A two-helix minibinder against Drosophila aralkylamine N-acetyltransferase

The starting design is a 64-residue minibinder that lays two helices against its target, aralkylamine N-acetyltransferase from Drosophila.

Target sequence: MSSAIISIRVMRLEDYEEVEAFLAEHFFKEEPLMLTPQEDQAATEVIPAESELHLSLIRQGVSLVAIDEANANRIVGVILAGAQRPEDVEQHYAEARQLEPTCLLHHIHRFLAGIEKSANYFEHYGVDSALYLYILGVDSSVRRQGLGSRLVSALIDLGRTKGFSAMVSTCTNQNSTRLMSALKMECIHSQIYADYKDDQGRVVLRPPAPHTEGSVMGIRL

Starting binder sequence: MEFSEESRELFEWLQNIARRAYREMQRKDDDEDSEESRRRRRVARRVYIWAIHQLFQLAASILT

A model of the two together, with the target as the first chain:
Amino acid sequence: MSSAIISIRVMRLEDYEEVEAFLAEHFFKEEPLMLTPQEDQAATEVIPAESELHLSLIRQGVSLVAIDEANANRIVGVILAGAQRPEDVEQHYAEARQLEPTCLLHHIHRFLAGIEKSANYFEHYGVDSALYLYILGVDSSVRRQGLGSRLVSALIDLGRTKGFSAMVSTCTNQNSTRLMSALKMECIHSQIYADYKDDQGRVVLRPPAPHTEGSVMGIRL
Amino acid sequence: MEFSEESRELFEWLQNIARRAYREMQRKDDDEDSEESRRRRRVARRVYIWAIHQLFQLAASILT
């Protein structure tokens, strides 16, 4: 039985491979709904193929790792975050509109881009740049120690140091919205999935009950 | 692990989306270099990353 000595620091480019391994391992090994390693191993290997986004976030210097110093400096927590500007939201929205939605994935993409544009969190907070929290992950072996709250608090402090006046995240289910509310973020905008329609007026986004809406959550820094 | 029936259903829904997005990212088109093919893959990639993020957040919300 070891005592965890957990420190939080800014994520660096050399952390990338361990961070990707952390995300992949805890996505597939900790959830009983995954039950066994995926027979389709290709799904787990796609995460490395997304290296450009994660590397660009790391380069901005606003992502965090939590380190278990008593256990070989193992990563036990991650935040991936980065700056969002109004033109990024507009570009995301324009891309979603350029692709004819022929499947569920296209509709989800349009929904996400749409709620972020409708939230207009730049006007809401009076800022021209916001800190966007993309991923928060915590190792199961150190849960119930408040590490998620510590990581978000550290991100808030880092965001203030870097000159951000607002932090936002998009939550698309009731559980993640509750998590962010417990971390003192407010709901800026929400949209009920059933109100999103295809071009024939049909409902296409049907997550299981009780997950009826997506929400953009924010906090002034 | 305390998964409610609603949380289990949400995990399954998100997993299905992630697998479909991954398959779309890997799909070989007749014209892989077209802007349409590249845009389609970018959209699939963004949906995949979103689904993975939601699965991690859902896991964290259950265990925090």
């Amino acid at each position: 039985m070891s005592s965890a000595i957990i420190s939080i620091r800014v994520m660096r480019l050399e952390d990338y491979e361990e961070v990707e391994a952390f995300l992949a391992e805890h996505f597939f090994k900790e959830e009983p709904l995954m039950l066994t390693p995926q027979e389709d191993q290709a799904a787990t290997e796609v995460i490395p193929a997304e290296s450009e986004l994660h590397l660009s976030l790391i380069r901005q210097g606003v992502s965090l790792v939590a380190i278990d110093e008593a256990n070989a400096n193992r990563i036990v927590g991650v935040i991936l975050a980065g700056a969002q500007r109004p033109e990024d939201v507009e570009q995301h929205y324009a891309e979603a509109r350029q692709l004819e939605p022929t499947c569920l994935l296209h509709h989800i993409h349009r929904f996400l881009a749409g709620i972020e544009k409708s939230a207009n969190y730049f006007e809401h907070y009076g800022v021209d740049s916001a800190l966007y929290l993309y991923i928060l992950g915590v190792d199961s072996s150190v849960r119930r120690q408040g590490l998620g709250s510590r990581l978000v608090s550290a991100l808030i402090d880092l965001g203030r140091t870097k000159g951000f006046s607002a932090m936002v995240s998009t939550c698309t289910n009731q559980n993640s919205t509750r998590l962010m509310s417990a971390l003192k973020m407010e709901c800026i905008h929400s949209q009920i999935y059933a109100d999103y329609k295809d071009d024939q007026g049909r409902v296409v986004l049907r997550p299981p009950a009780p997950h009826t809406e997506g929400s953009v959550m924010g906090i002034r820094l | 692990m305390e998964f409610s029936e609603e949380s289990r259903e949400l995990f399954e829904w998100l997993q299905n989306i992630a697998r479909r997005a991954y398959r779309e990212m890997q799909r070989k088109d007749d014209d892989e270099d077209s802007e349409e093919s590249r845009r389609r893959r970018r959209v699939a990639r963004r949906v995949y990353i979103w689904a993975i993020h939601q699965l991690f957040q859902l896991a964290a919300s259950i265990l925090t």

The binder's first helix runs from the target's proline-rich loop, Arg206 to His211, to a hydrophobic patch at target Leu104, Leu105 and Ile108. The second begins with arginines near target Glu95 and Glu50, sets Trp50 and Gln54 against target Thr172, and ends beside target Arg143. Every structure and outcome here is a computed prediction, not a measurement. Each variant carries substitutions in the binder and is compared with the baseline, the best design so far.

Ala59→Met is expected to leave the strength of the complex about unchanged. In the second helix, alanine only grazes target Arg143, whereas methionine reaches target Glu30, and binder Leu63 gains a backbone hydrogen bond to target Arg144. These added contacts bring no evident benefit, so the starting design remains the baseline.

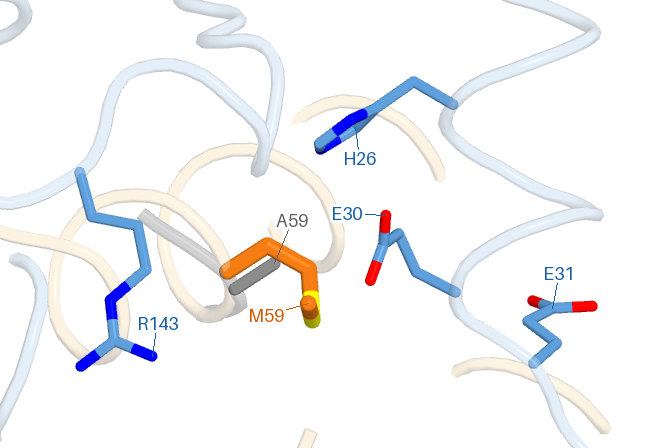
Ala59→Met near target His26, Glu30, Glu31 and Arg143, with the old side chain gray, the new one orange and target residues blue. Here and below, any dashes link polar atoms that lie close in one sampled model; the description keeps to bonds found in a majority of the models.

Phe11→Tyr/Val43→Ile/Thr64→Asn is a large predicted improvement and becomes the baseline. At the binder's C-terminus, threonine hardly meets the target, but asparagine hydrogen-bonds with the backbone of target Gln145, Gly146, Gly148 and Ser149, and with the Ser149 side chain. Binder Ile43 trades target Leu99 for His106, while binder Tyr11 has no lasting contact. The terminal network is the likeliest explanation, since a glycine-rich segment offers accessible backbone to polar groups, but no substitution is tested alone.

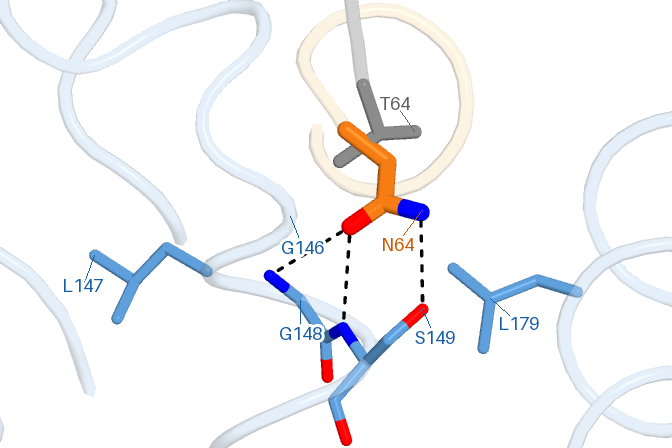
Thr64→Asn beside target Gly146, Leu147, Gly148, Ser149 and Leu179.

Bearing Glu2→Met/Glu6→Thr/Tyr22→Phe, the binder is predicted to bind less strongly. Positions 2 and 6 keep their neighbours, target Arg143 and Pro210, and binder Phe22 settles against target Val46. Elsewhere, binder Phe56 loses target Phe27. That lost aromatic contact or the removal of two negative charges could be responsible. The baseline stands.

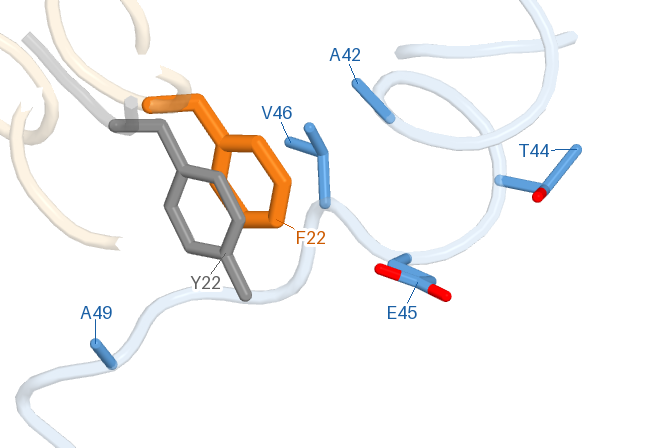
Tyr22→Phe near target Ala42, Glu45 and Val46.

The computed outcome for Glu2→Lys/Ser7→Arg/Arg46→Asn/Ile52→Leu is a loss against the baseline. In the second helix, Arg46 forms a salt bridge with target Glu95 and lies against target His92 and His109; the shorter, neutral asparagine retains only His109. This may outweigh the contacts gained by binder Arg7 with target Asn175 and binder Leu52 with target Ile47. Binder Lys2 finds no steady partner, and the set is dropped.

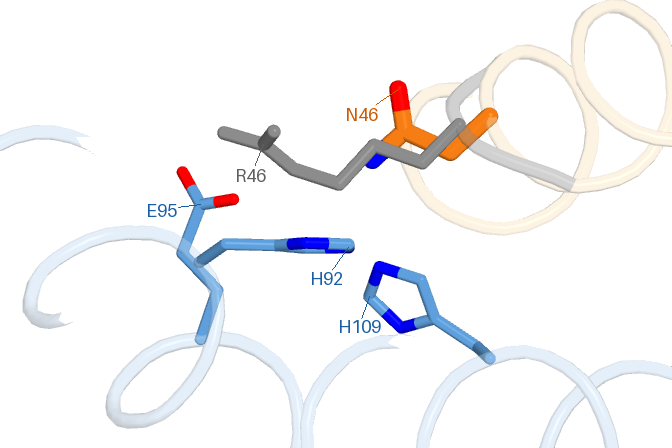
Arg46→Asn with target His92, Glu95 and His109.

For Val47→Tyr, the prediction is far worse, and valine stays. This second-helix valine sits against target Leu105, Ile108 and His109. Tyrosine adds hydrogen bonds to target His109 and the Leu105 backbone but gives up Ile108, while binder Glu24, Ile43 and Arg46 also lose contacts. The large ring probably crowds a site suited to a compact hydrophobic group.

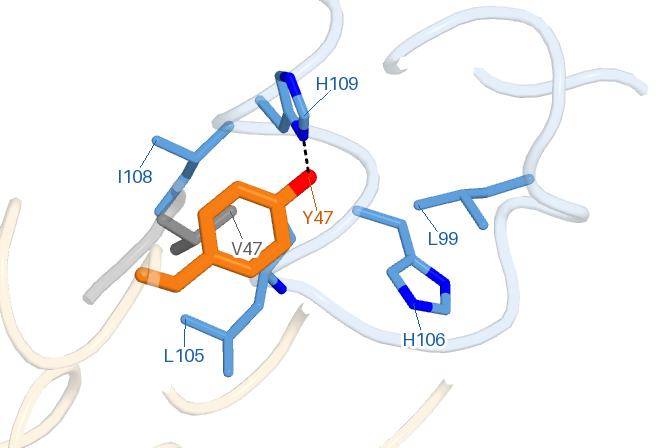
Val47→Tyr among target Leu105, His106, Ile108 and His109.

Arg39→Leu is expected to strengthen the complex and is carried forward. Early in the second helix, arginine touches target Leu99; leucine meets both Gln98 and Leu99, and binder Ile43 regains Leu99 too. A nonpolar side chain plausibly suits this leucine neighbour better than a charged one. Although some contacts disappear elsewhere, the gain belongs to this single substitution.

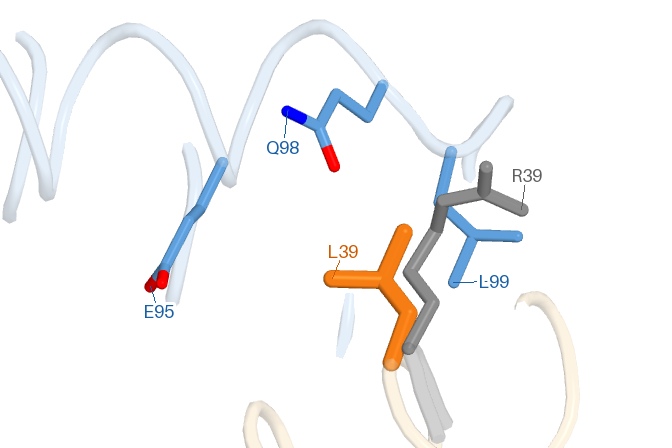
Arg39→Leu beside target Glu95, Gln98 and Leu99.

Trp13→Tyr/Met25→Tyr is a predicted regression from the baseline and is set aside. In the first helix, Tyr13 keeps tryptophan's contacts with target Arg206, Pro207 and Pro208, and Tyr25 newly reaches target Ile47. The cost may be indirect: binder Gln54 loses its hydrogen bond to the target Thr172 backbone, and binder Ile43 leaves target Leu99.

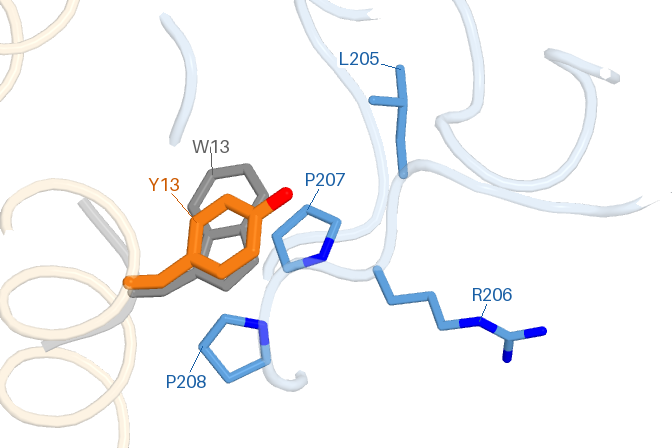
Trp13→Tyr against target Arg206, Pro207 and Pro208.

With Ala44→Pro/Arg45→Phe, the binder is modelled as binding far less strongly. Position 44 still only brushes target Leu105, phenylalanine gains contact with target Ala49 and Glu50, and binder Gln57 loses a hydrogen bond to target Ser176. Proline lacks a backbone amide hydrogen and may distort the second helix, though removing a positive charge near target Glu50 could also hurt. Neither is kept.

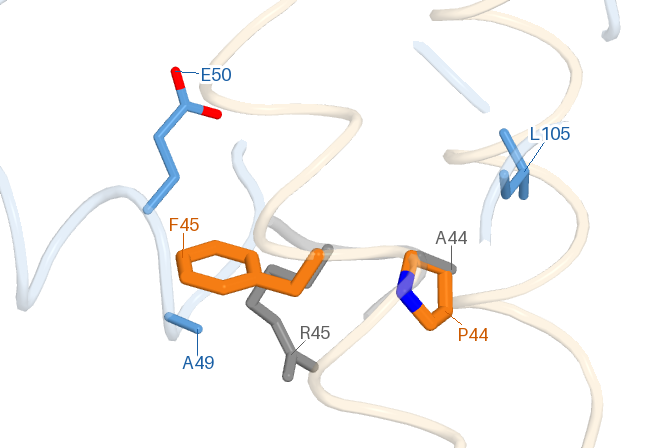
Arg45→Phe and Ala44→Pro with target Ala49, Glu50 and Leu105.

The predicted binding outcome for Gln15→Ser/Ala21→Leu is a large loss, so the baseline holds. Binder Gln15 hydrogen-bonds to target Glu31, which the shorter serine scarcely reaches. Leucine at 21 touches target Leu105 as alanine does, but binder Glu24 loses that same partner. A missing hydrogen bond and crowding along the first helix are both plausible causes.

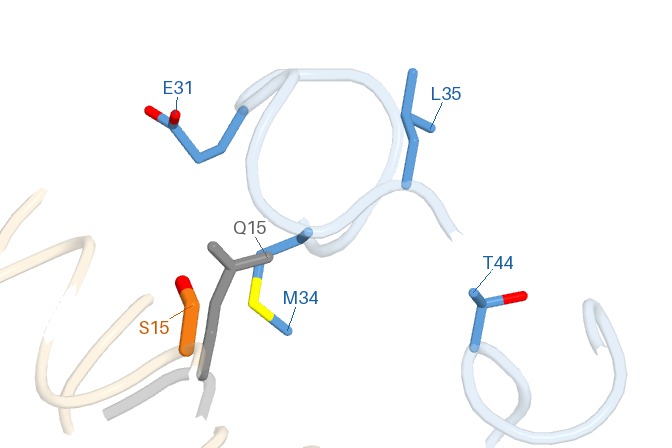
Gln15→Ser near target Glu31, Met34, Leu35 and Thr44.

Arg8→Gln/Ala18→Leu/Tyr22→Phe/Tyr48→Phe comes out worse in the prediction and is discarded. Position 8 stays off the interface. Binder Leu18 gains target Phe27 and Leu33, and both new phenylalanines lean on target Val46. The hydrophobic contact looks richer, so the contacts do not explain this result.

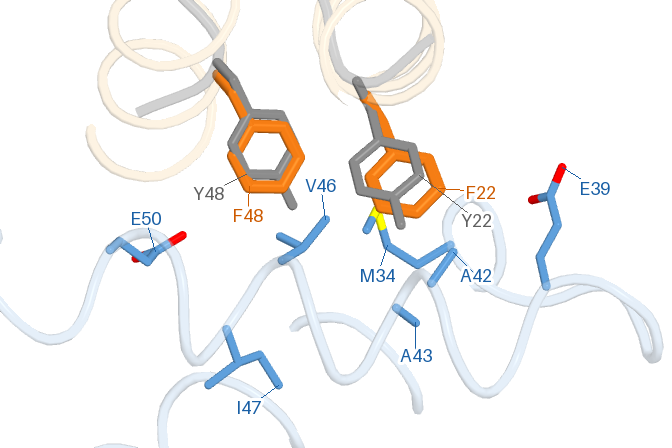
Tyr22→Phe and Tyr48→Phe near target Met34, Ala42, Val46 and Glu50.

Leu10→Phe/Arg20→Met is expected to strengthen the complex, and both join the baseline. Phenylalanine keeps leucine's contacts with target Asn173, Pro208 and His211 and adds Thr172 and Pro207. Methionine rests on target Leu104, which arginine only skims. Aromatic rings sit well against prolines, and methionine suits a leucine patch, so either first-helix substitution could contribute, as could a new salt bridge from binder Arg23 to target Glu39.

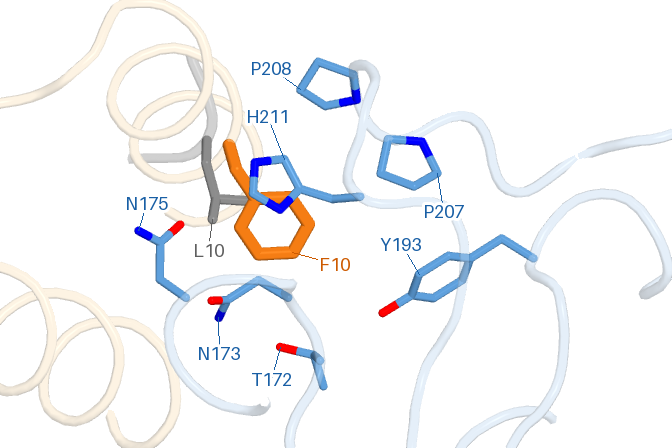
Leu10→Phe among target Thr172, Asn173, Pro207, Pro208 and His211.

Ile17→Leu/Ala21→Glu/Gln54→Asp is a large computed regression and is not kept. In the baseline, binder Ile17 and Ala21 meet target Ile108 and Leu105, and binder Gln54 hydrogen-bonds to target Thr170 and Thr172. The variant cannot be placed reliably on the target, so its contacts are unknown. Charge beside a leucine may be costly, and aspartate is shorter than glutamine and lacks its hydrogen-bond donor.

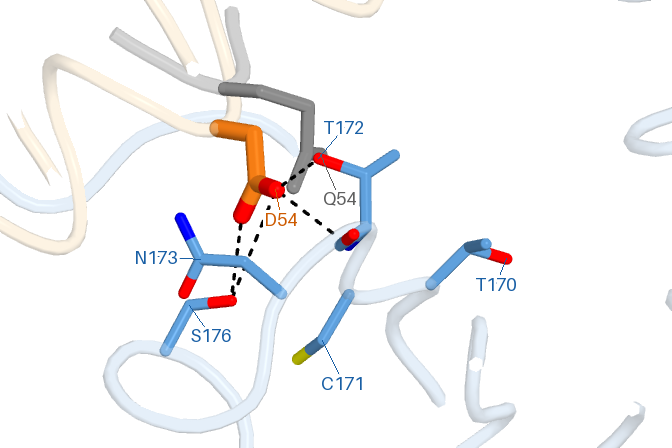
Gln54→Asp with target Thr170, Cys171, Thr172 and Ser176.

Bearing His53→Glu, the binder is predicted to bind with about the same strength. Histidine, in the second helix, touches target Tyr134 and Ile135 and hydrogen-bonds to the Tyr134 backbone. Glutamate merely rests against Tyr134, suggesting that this bond contributes little. The baseline keeps histidine.

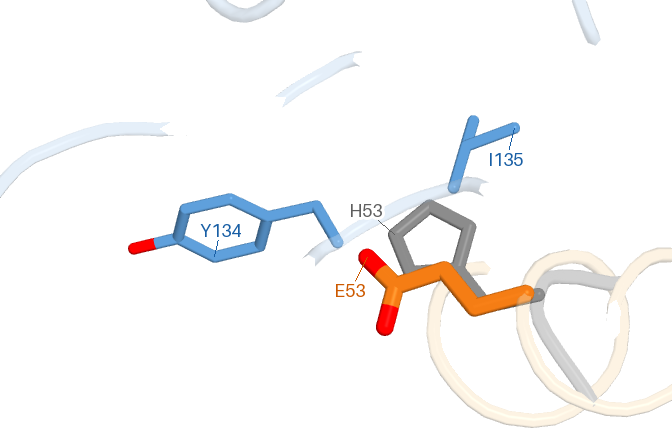
His53→Glu beside target Tyr134 and Ile135.

The modelled outcome for Ser7→Asp/Ile49→Gln/Trp50→Phe/Leu55→Gln is a gain, making this variant the baseline. Position 7 switches its hydrogen bond from target Asn175 to His211, and binder Gln49 offers target Glu50 a more polar neighbour. Binder Phe50 keeps target Leu112 and Thr172 while exchanging Ile108 for Thr170, and binder Gln55 gives up target Phe27. Better polar matching or a better-fitting ring may help, but their shares cannot be separated.

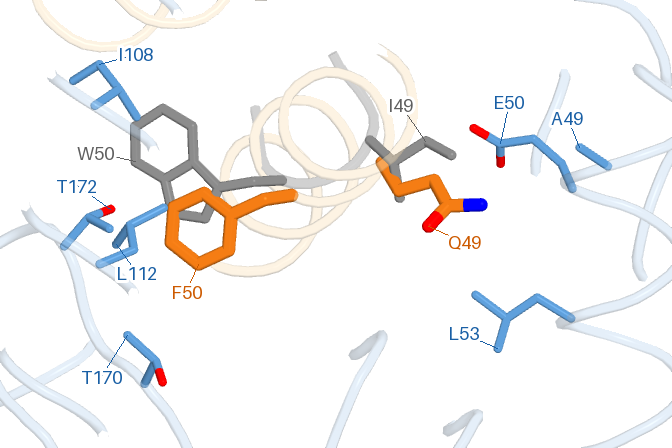
Trp50→Phe and Ile49→Gln with target Glu50, Ile108, Leu112, Thr170 and Thr172.

For Trp13→Leu/Arg19→Val/Phe50→Val, the prediction is no real difference, and the baseline stays. The smaller side chains at 13 and 50 keep only target Pro207 and Leu112, respectively, and position 19 has no steady contact either way. Binder Ala21 and Val47 regain target Leu105 and Ile108, which may compensate for the missing rings.

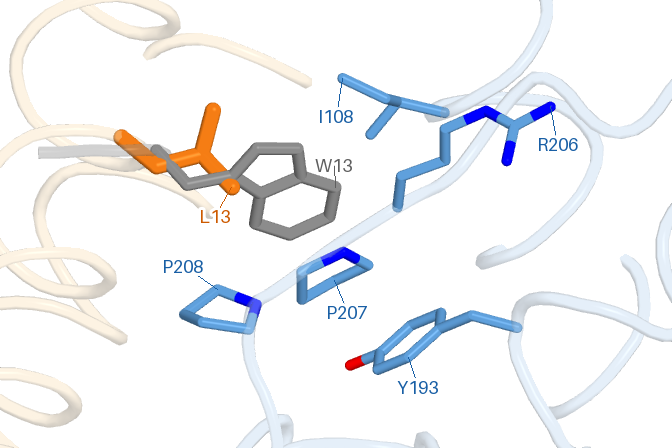
Trp13→Leu near target Ile108, Pro207 and Pro208.

Glu9→Val is expected to leave the complex about as strong as before and is not adopted. Both side chains lie against target Pro208, so this first-helix contact appears not to need a charge. New contacts from binder Gln15 and Ile52 to target Phe27 bring no clear advantage.

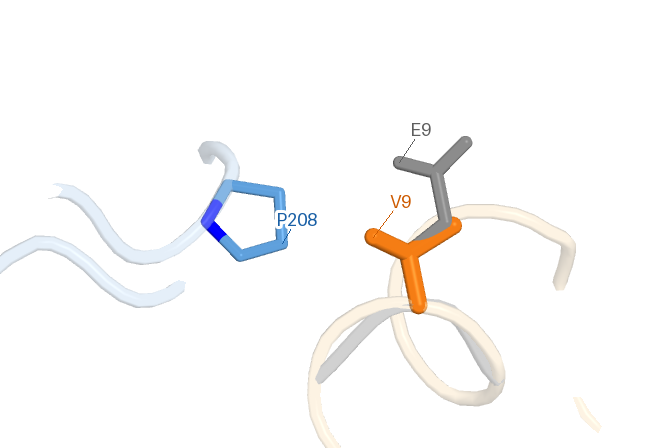
Glu9→Val against target Pro208.

The best design overall carries Ser7→Asp/Leu10→Phe/Phe11→Tyr/Arg20→Met/Arg39→Leu/Val43→Ile/Ile49→Gln/Trp50→Phe/Leu55→Gln/Thr64→Asn. It is predicted to be far better than the start, with a confidently modelled interface.

Final binder sequence: MEFSEEDREFYEWLQNIARMAYREMQRKDDDEDSEESRLRRRIARRVYQFAIHQQFQLAASILN

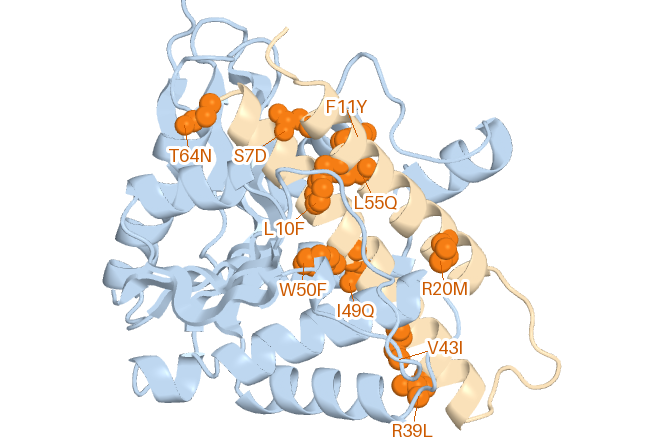
The whole final complex, with the target pale blue, the binder pale orange and side chains that differ from the start as orange spheres.

Against this target, the predictions favor well-sized hydrophobic side chains along the surface from target Leu99 to Leu112. The clearest evidence is for leucine over arginine at binder position 39 and valine over tyrosine at 47. Binder Met20, Ile43 and Phe50 fit the same pattern, as does Phe10 at the target's proline-rich loop, though each arrives with other substitutions.

They also favor polar groups with specific partners, on the evidence of combined substitutions: binder Asn64 at target Gly146 to Ser149, binder Gln54 at target Thr170 and Thr172, and binder Arg46 at target Glu95. Binder positions 9, 53 and 59 tolerate the replacements tried, and smaller hydrophobic groups at 13 and 50 can be accommodated together. The predictions argue against bulk at 47 and, less directly, against proline within the second helix, large or charged residues at 21, and shortening the polar side chains at 15, 46 and 54.